The target is an RNA-binding protein from Bacillota, or possibly one domain of it. The site is made up of an exposed strand, a neighboring helix and a C-terminal tail that mixes hydrophobic residues with arginines.

Target sequence: MIRPGSIVRPTAGQDQDRYFVVQSVEGCWVQLSDGRKRKLEHPKRKKLCHIQETGAVLEAAVTTNKQLRKALNSLGFVRTR

The binder is an antibody Fv that starts as: VH: QVQLVQSGAEVKKPGSSVKVSCKASGGSIIKLLISWVRQAPGQGLEWMGWIIYVVSLTNYAQKFQGRVIITADESSNTAYMELNSLKSEDTAVYYCAKREIDYDDDDIYFVESDTIIWGQGTMVTVSS VL: DIVLTQTPLSLPVSLGDQASISCRSSQSLVSSDGNTYLHWYLQKPGQSPKLLIYKVSNRASGVPDRFSGSGSGTDFTLKISRVEAEDLGVYFCSQSTHNGEETFGAGTKLELK

Every structure here is modelled, and every effect reflects a computed assessment of the interface rather than a measurement. Numbering runs sequentially along each chain, not by an antibody scheme. Binder residues are labelled heavy or light, and all others belong to the target. Each mutant is made from the best design so far, called the template.

Q: Heavy Ile108 in CDR-H3 rests against target Lys70, and light Asn99 in CDR-L3 hydrogen-bonds to Tyr19. If heavy Ile108Val/light Asn99Gly were the only difference from the template, would predicted binding stay the same?

A: No, it would increase, and this mutant becomes the template. Valine keeps the Lys70 contact, glycine grazes Ser74, Leu75, Gly76 and Val78, and light Tyr37 gains a hydrogen bond to Thr80. Smaller side chains may let the loops settle better, though neither change is tested alone.

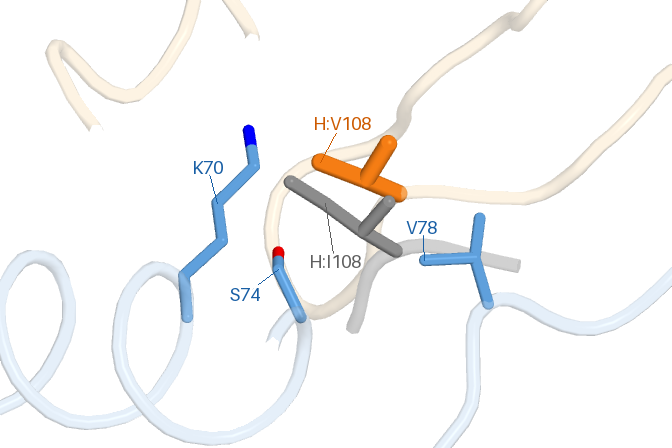
Heavy Ile108Val is shown with the old side chain in gray, the new one in orange, and target Lys70, Ser74 and Val78 in blue. Dashes in these pictures mark polar contacts in a single prediction; the text follows the consensus of the predictions, so the two can differ.

Q: In CDR-L1, light Asp33 lies against Arg79 and light Asn35 brushes Thr80. Can I order light Asp33Leu/Asn35Gln without expecting to lose binding?

A: No, predicted binding drops, so the template stays. Neither new residue holds a steady contact. Removing a negative charge beside an arginine may contribute.

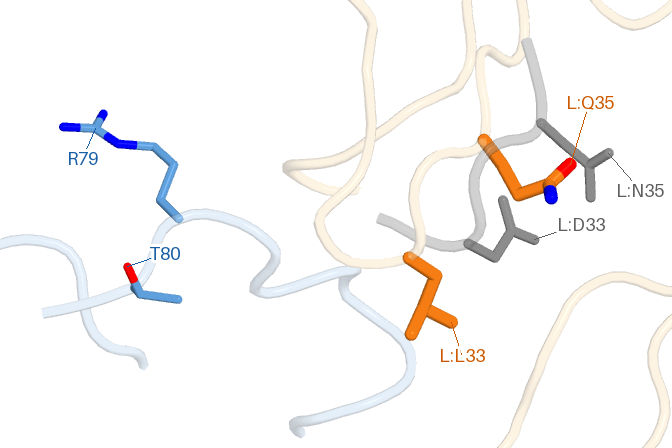
Light Asp33Leu/Asn35Gln is shown with target Arg79 and Thr80.

Q: Heavy Val108 sits against Lys70. Could you assess whether heavy Val108Phe makes a better or a worse binder?

A: A worse one, by prediction, and it is dropped. The ring meets Ser74 instead, the pose shifts, and salt bridges to Arg79 and Arg81 disappear. Phenylalanine is probably too bulky for a space that accepts valine or isoleucine.

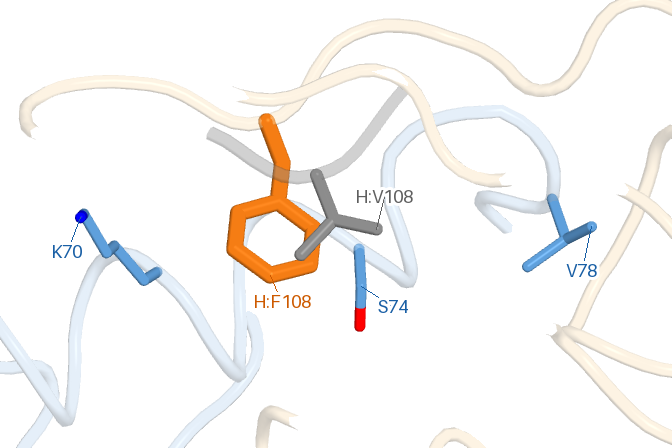
Heavy Val108Phe is shown with target Lys70, Ser74 and Val78.

Q: Heavy Asp107 bonds to Asn73 and Arg79. Light Ser31 has no steady contact, light His98 leans on Phe77, and light Gly99 skims the helix end. True or false: heavy Asp107Phe with light Ser31Asn/His98Leu/Gly99Glu would cost predicted binding.

A: True, and the predicted loss is large, so the template stands. The binder can no longer be placed reliably, leaving no contacts to show which change is responsible.

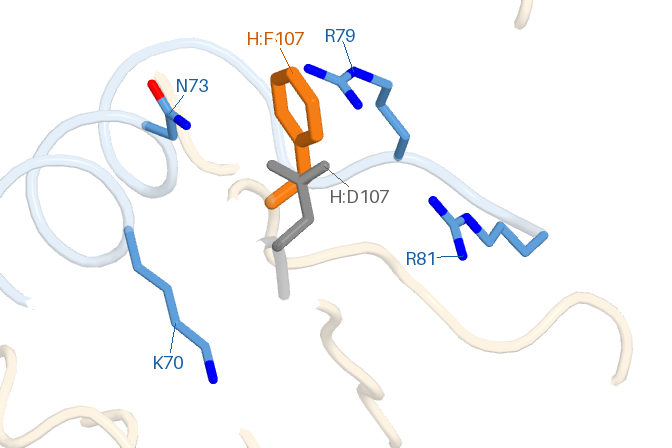
Heavy Asp107Phe is laid onto the template's pose near target Lys70, Asn73, Arg79 and Arg81.

Q: Heavy Phe110 touches Val78 and makes backbone hydrogen bonds with Arg79 and Arg81. In deciding what to keep, should we expect heavy Phe110Pro to bind worse than the template?

A: Yes, it is predicted to bind far worse and is discarded. No dependable pose emerges. Proline lacks a backbone NH and restricts the chain's shape, so it probably disrupts pairing with the tail while also removing the aromatic contact.

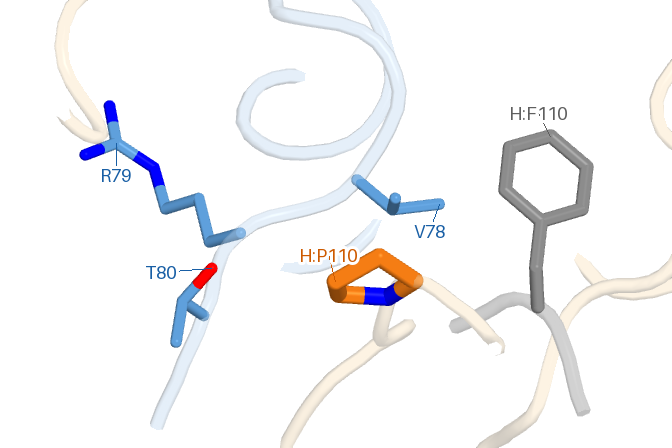
Heavy Phe110Pro is shown with target Val78, Arg79 and Thr80.

Q: Heavy Asp105 grazes Lys66 and Lys70, heavy Val111 grazes Thr80 and Arg81, heavy Glu112 rests on Thr80, and light Gly99 skims the helix end. Would predicted binding stay the same with heavy Asp105Val/Val111Ala/Glu112Asp and light Gly99Ile?

A: No, it would fall sharply, and the template is kept. The pose is too uncertain to explain the result. Lost charge near the lysines and added bulk at light 99 are both possible causes.

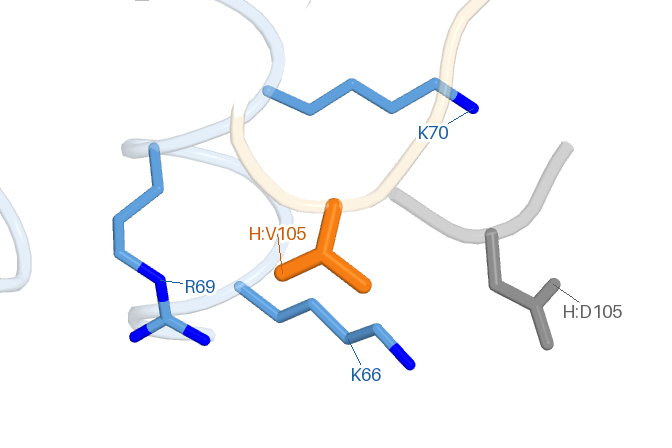
Heavy Asp105Val is laid onto the template's pose near target Lys66, Arg69 and Lys70.

Q: Heavy Thr58 in CDR-H2 hydrogen-bonds to Val57 and Glu59 along the strand, and heavy Asp107 bonds to Asn73 and Arg79. Light Ser96 and light Glu101 have no steady contacts. Can I order heavy Thr58Val/Asp107Phe with light Ser96Ile/Glu101Arg without expecting a loss?

A: Yes, binding is predicted to improve, and this becomes the template. Heavy Val58 keeps the backbone pairing with Val57, heavy Phe107 lies against Asn73, light Ile96 reaches Phe77, and light Arg101 bonds to the Thr54 backbone. These contacts may outweigh the polar bonds given up. Heavy Asp107Phe also appears in an earlier losing mutant, which shows why a group's result cannot be assigned to each member.

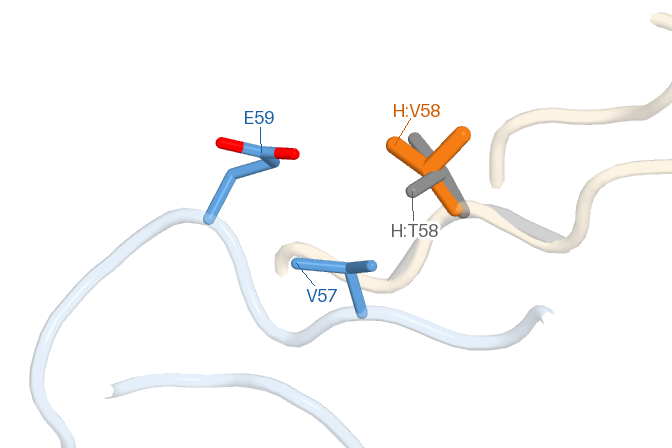
Heavy Thr58Val is shown with target Val57 and Glu59.

Q: In CDR-H2, heavy Ser56 pairs with the Glu59 backbone and touches Ala60, while heavy Leu57 nestles against Leu58 and Leu75. Would you judge heavy Ser56Tyr/Leu57Gln a better or a worse binder?

A: A far worse one in the prediction, so it is set aside. No reliable pose is found. Glutamine probably suits the two target leucines poorly, and tyrosine may crowd the backbone pairing.

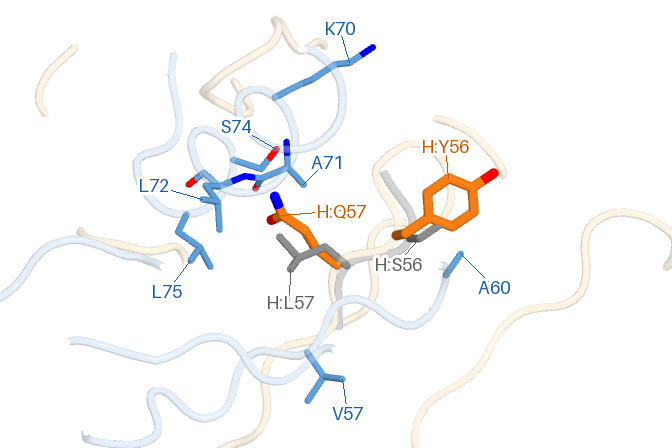
Heavy Ser56Tyr/Leu57Gln is laid onto the template's pose near target Val57, Ala60, Ala71 and Leu75.

Q: Light His98 has no steady contact in this template. True or false: light His98Glu would cost predicted binding.

A: False; predicted binding is about the same, and the template is unchanged. Glutamate also finds no lasting partner, which may explain the tolerance. New heavy-chain contacts with Thr80 and Arg81 bring no clear benefit.

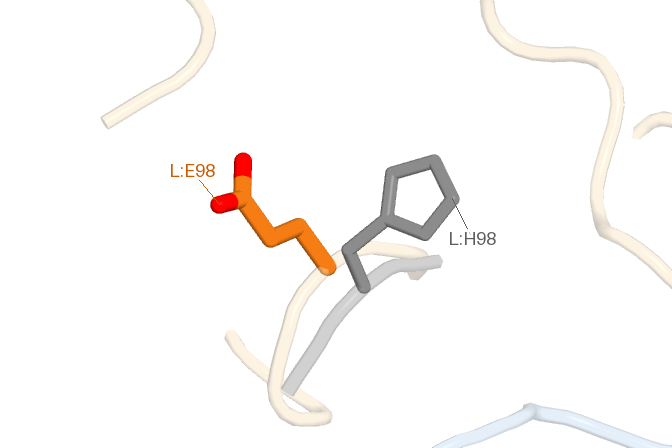
Light His98Glu is shown with no target residue close enough to draw.

Q: Heavy Tyr109 lies along Val78, Arg79 and Thr80, and light Gly99 brushes Tyr19 and Leu75. Should we expect heavy Tyr109Phe/light Gly99Val to bind worse than the template?

A: Yes, predicted binding is weaker, and neither change is kept. The new ring contacts Arg79 and Arg81, while valine adds bulk without new partners. Either the missing hydroxyl or the loss of glycine's flexibility could matter.

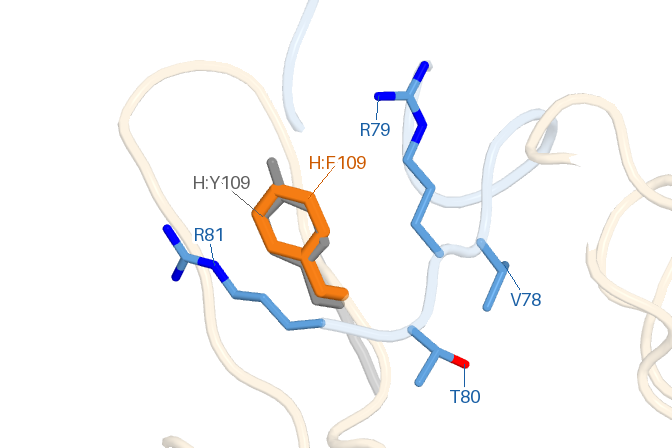
Heavy Tyr109Phe is shown with target Val78, Arg79, Thr80 and Arg81.

Q: Light Gly100 only grazes Leu75 and Phe77. If light Gly100Arg were the sole difference, would predicted binding stay the same?

A: No, it would increase, and the change joins the template. Arginine lies against Ser74 and Val78 and hydrogen-bonds to the Ser74 backbone. A helix's C-terminal end exposes carbonyl oxygens, which probably suit this long, positive hydrogen-bond donor.

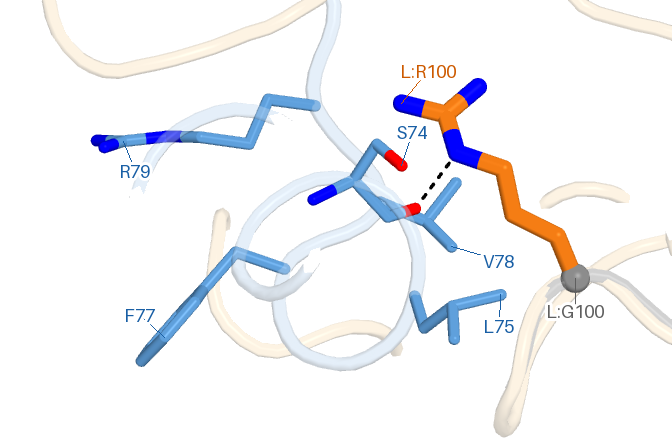
Light Gly100Arg is shown with target Ser74, Leu75, Phe77, Val78 and Arg79.

Q: Light Thr97 makes only a glancing contact with Val78. Can I order light Thr97Gly without worrying about predicted binding?

A: No, predicted binding drops steeply, so threonine stays. Glycine has no steady contact, and heavy Asp102 and heavy Asp104 lose their salt bridges to Arg81. The threonine may shape CDR-L3 and so support the neighboring CDR-H3.

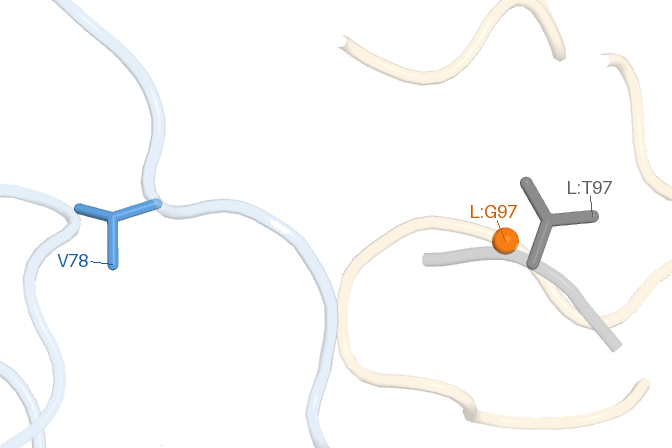
Light Thr97Gly is shown with target Val78.

Q: Heavy Ile52 brushes Ser74, and heavy Val111 brushes Thr80 and Arg81. Could you assess whether heavy Ile52Leu/Val111Pro makes a better or a worse binder?

A: A better one, by prediction, and both changes carry forward. Leucine still only brushes Ser74 and proline has no steady contact, so their own contacts do not explain the gain. Elsewhere, heavy Asp106 takes over the Lys66 salt bridge from heavy Asp105, heavy Phe107 reaches Val78, and light Ser31 meets Phe77, suggesting an effect on loop shape.

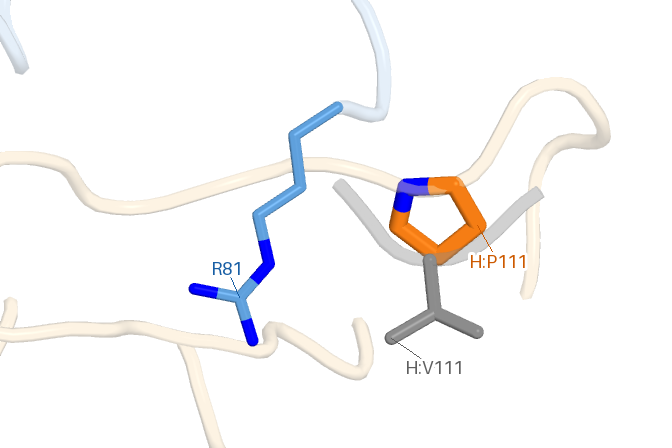
Heavy Val111Pro is shown with target Arg81.

Q: Heavy Val58 pairs with Val57 and touches Glu59, while light Asp33 touches Phe77 and makes a backbone hydrogen bond to Arg79. True or false: heavy Val58Phe/light Asp33Arg would cost predicted binding.

A: True, much predicted binding is lost, and the template stays. Phenylalanine keeps the strand contacts, but light Arg33 loses hold of the tail. Repulsion from Arg79 is plausible, although the larger heavy-chain residue may also contribute.

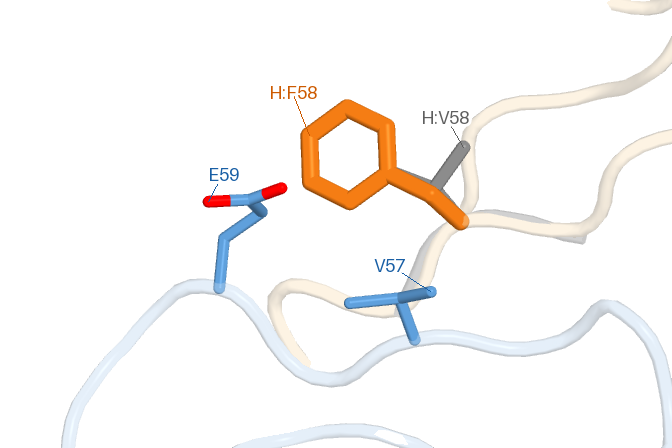
Heavy Val58Phe is shown with target Val57 and Glu59.

Q: Heavy Asn59 rests on Ala56, and heavy Phe107 on Asn73 and Val78. In choosing designs, should we expect heavy Asn59Gln/Phe107Met to bind worse than the template?

A: Yes, far worse by prediction, so it is not kept. Glutamine adds a bond to the Thr54 backbone, and methionine trades Val78 for Arg79. Meanwhile, light Ser31, light Asp33 and light Tyr37 all stop packing against Phe77, which may outweigh the new contacts.

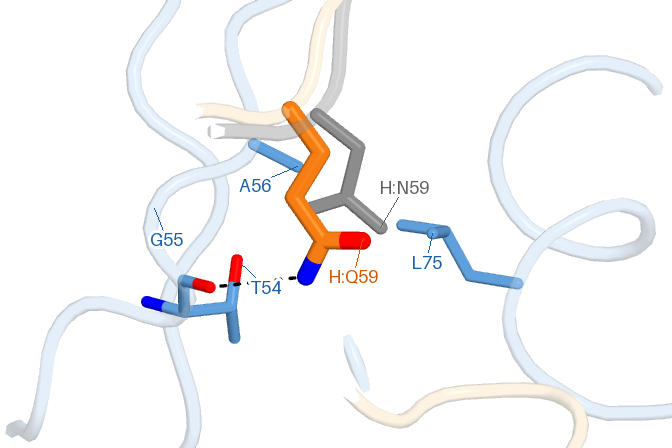
Heavy Asn59Gln is shown with target Thr54, Gly55, Ala56 and Leu75.

Q: Heavy Val55 touches Lys70 and Ala71, heavy Val58 pairs with the strand, heavy Asp104 bonds to Lys70 and Arg81, and light Gly99 grazes Tyr19 and Leu75. Would predicted binding stay the same with heavy Val55Ile/Val58Thr/Asp104Asn and light Gly99Ser?

A: No, it would decrease greatly, and the template stands. Threonine restores hydrogen bonds along the strand and serine pairs with the Leu75 backbone. However, isoleucine misses Ala71, and neutral asparagine cannot keep the Arg81 salt bridge. The extra hydrogen bonds apparently do not compensate.

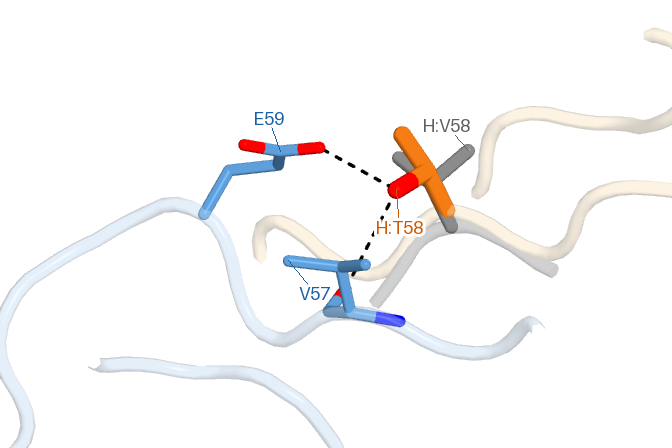
Heavy Val58Thr is shown with target Val57 and Glu59.

Q: Light Ile96 now only brushes Phe77, and light Arg101 bonds to the Thr54 backbone. Can I order light Ile96Phe/Arg101Phe without expecting a loss?

A: No, predicted binding falls a long way, and the mutant is dropped. The rings merely graze Val78 and Thr54, and CDR-L1 loses contacts with Phe77. A phenyl ring cannot replace arginine's hydrogen bond, and bulk at light 96 may displace nearby loops.

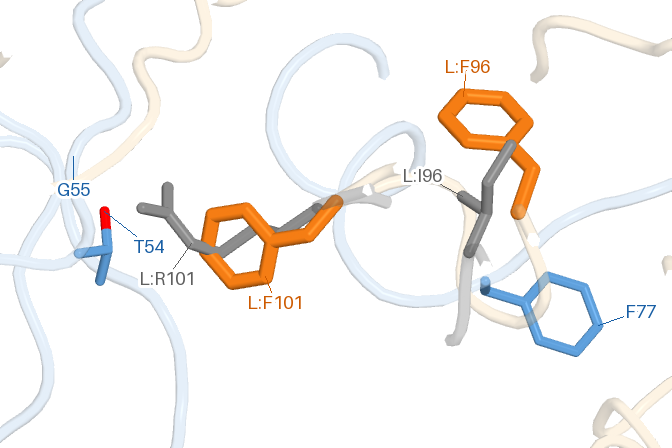
Light Ile96Phe/Arg101Phe is shown with target Thr54, Gly55 and Phe77.

The best design overall carries heavy Ile52Leu/Thr58Val/Asp107Phe/Ile108Val/Val111Pro and light Ser96Ile/Asn99Gly/Gly100Arg/Glu101Arg. It has a confidently modelled interface and is predicted to bind far better than the starting design.

Its sequence is: VH: QVQLVQSGAEVKKPGSSVKVSCKASGGSIIKLLISWVRQAPGQGLEWMGWILYVVSLVNYAQKFQGRVIITADESSNTAYMELNSLKSEDTAVYYCAKREIDYDDDFVYFPESDTIIWGQGTMVTVSS VL: DIVLTQTPLSLPVSLGDQASISCRSSQSLVSSDGNTYLHWYLQKPGQSPKLLIYKVSNRASGVPDRFSGSGSGTDFTLKISRVEAEDLGVYFCSQITHGRRETFGAGTKLELK

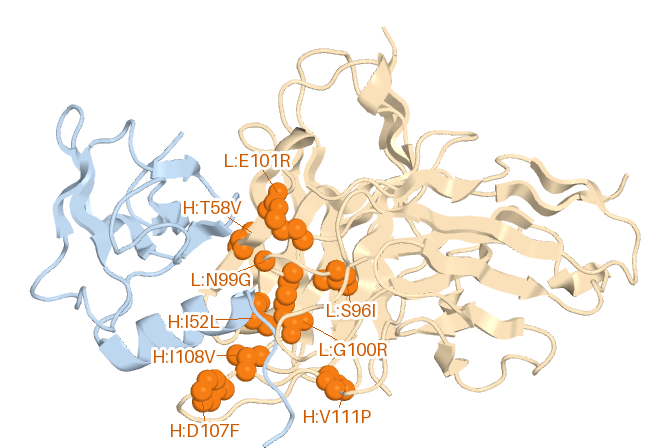
The whole final complex is shown with the target in pale blue, the binder in pale orange, and side chains that differ from the start as orange spheres.

Along the target's strand, the predictions favor backbone pairing through heavy 56, 58 and 60, with hydrophobic heavy Trp50, heavy Val55 and heavy Leu57 covering Leu58, Ala71 and Leu75. In CDR-H3, they favor acids at heavy 104 and 106 facing Arg81 and Lys66, aromatics at heavy 107 and 109 against Val78, and a compact side chain at heavy 108.

On the light chain, the favored design gathers CDR-L1 around Phe77, keeps light Asp33 near Arg79 and glycine at light 99, and offers arginines at light 100 and 101 to the target's backbone. Light Arg100 is the only gain shown by a single change, while most other preferences rest on grouped changes or modelled contacts.

The predictions argue most directly against phenylalanine at heavy 108, proline at heavy 110 and glycine at light 97. Less directly, they discourage a polar residue at heavy 57 and the removal of acids that face the tail's arginines.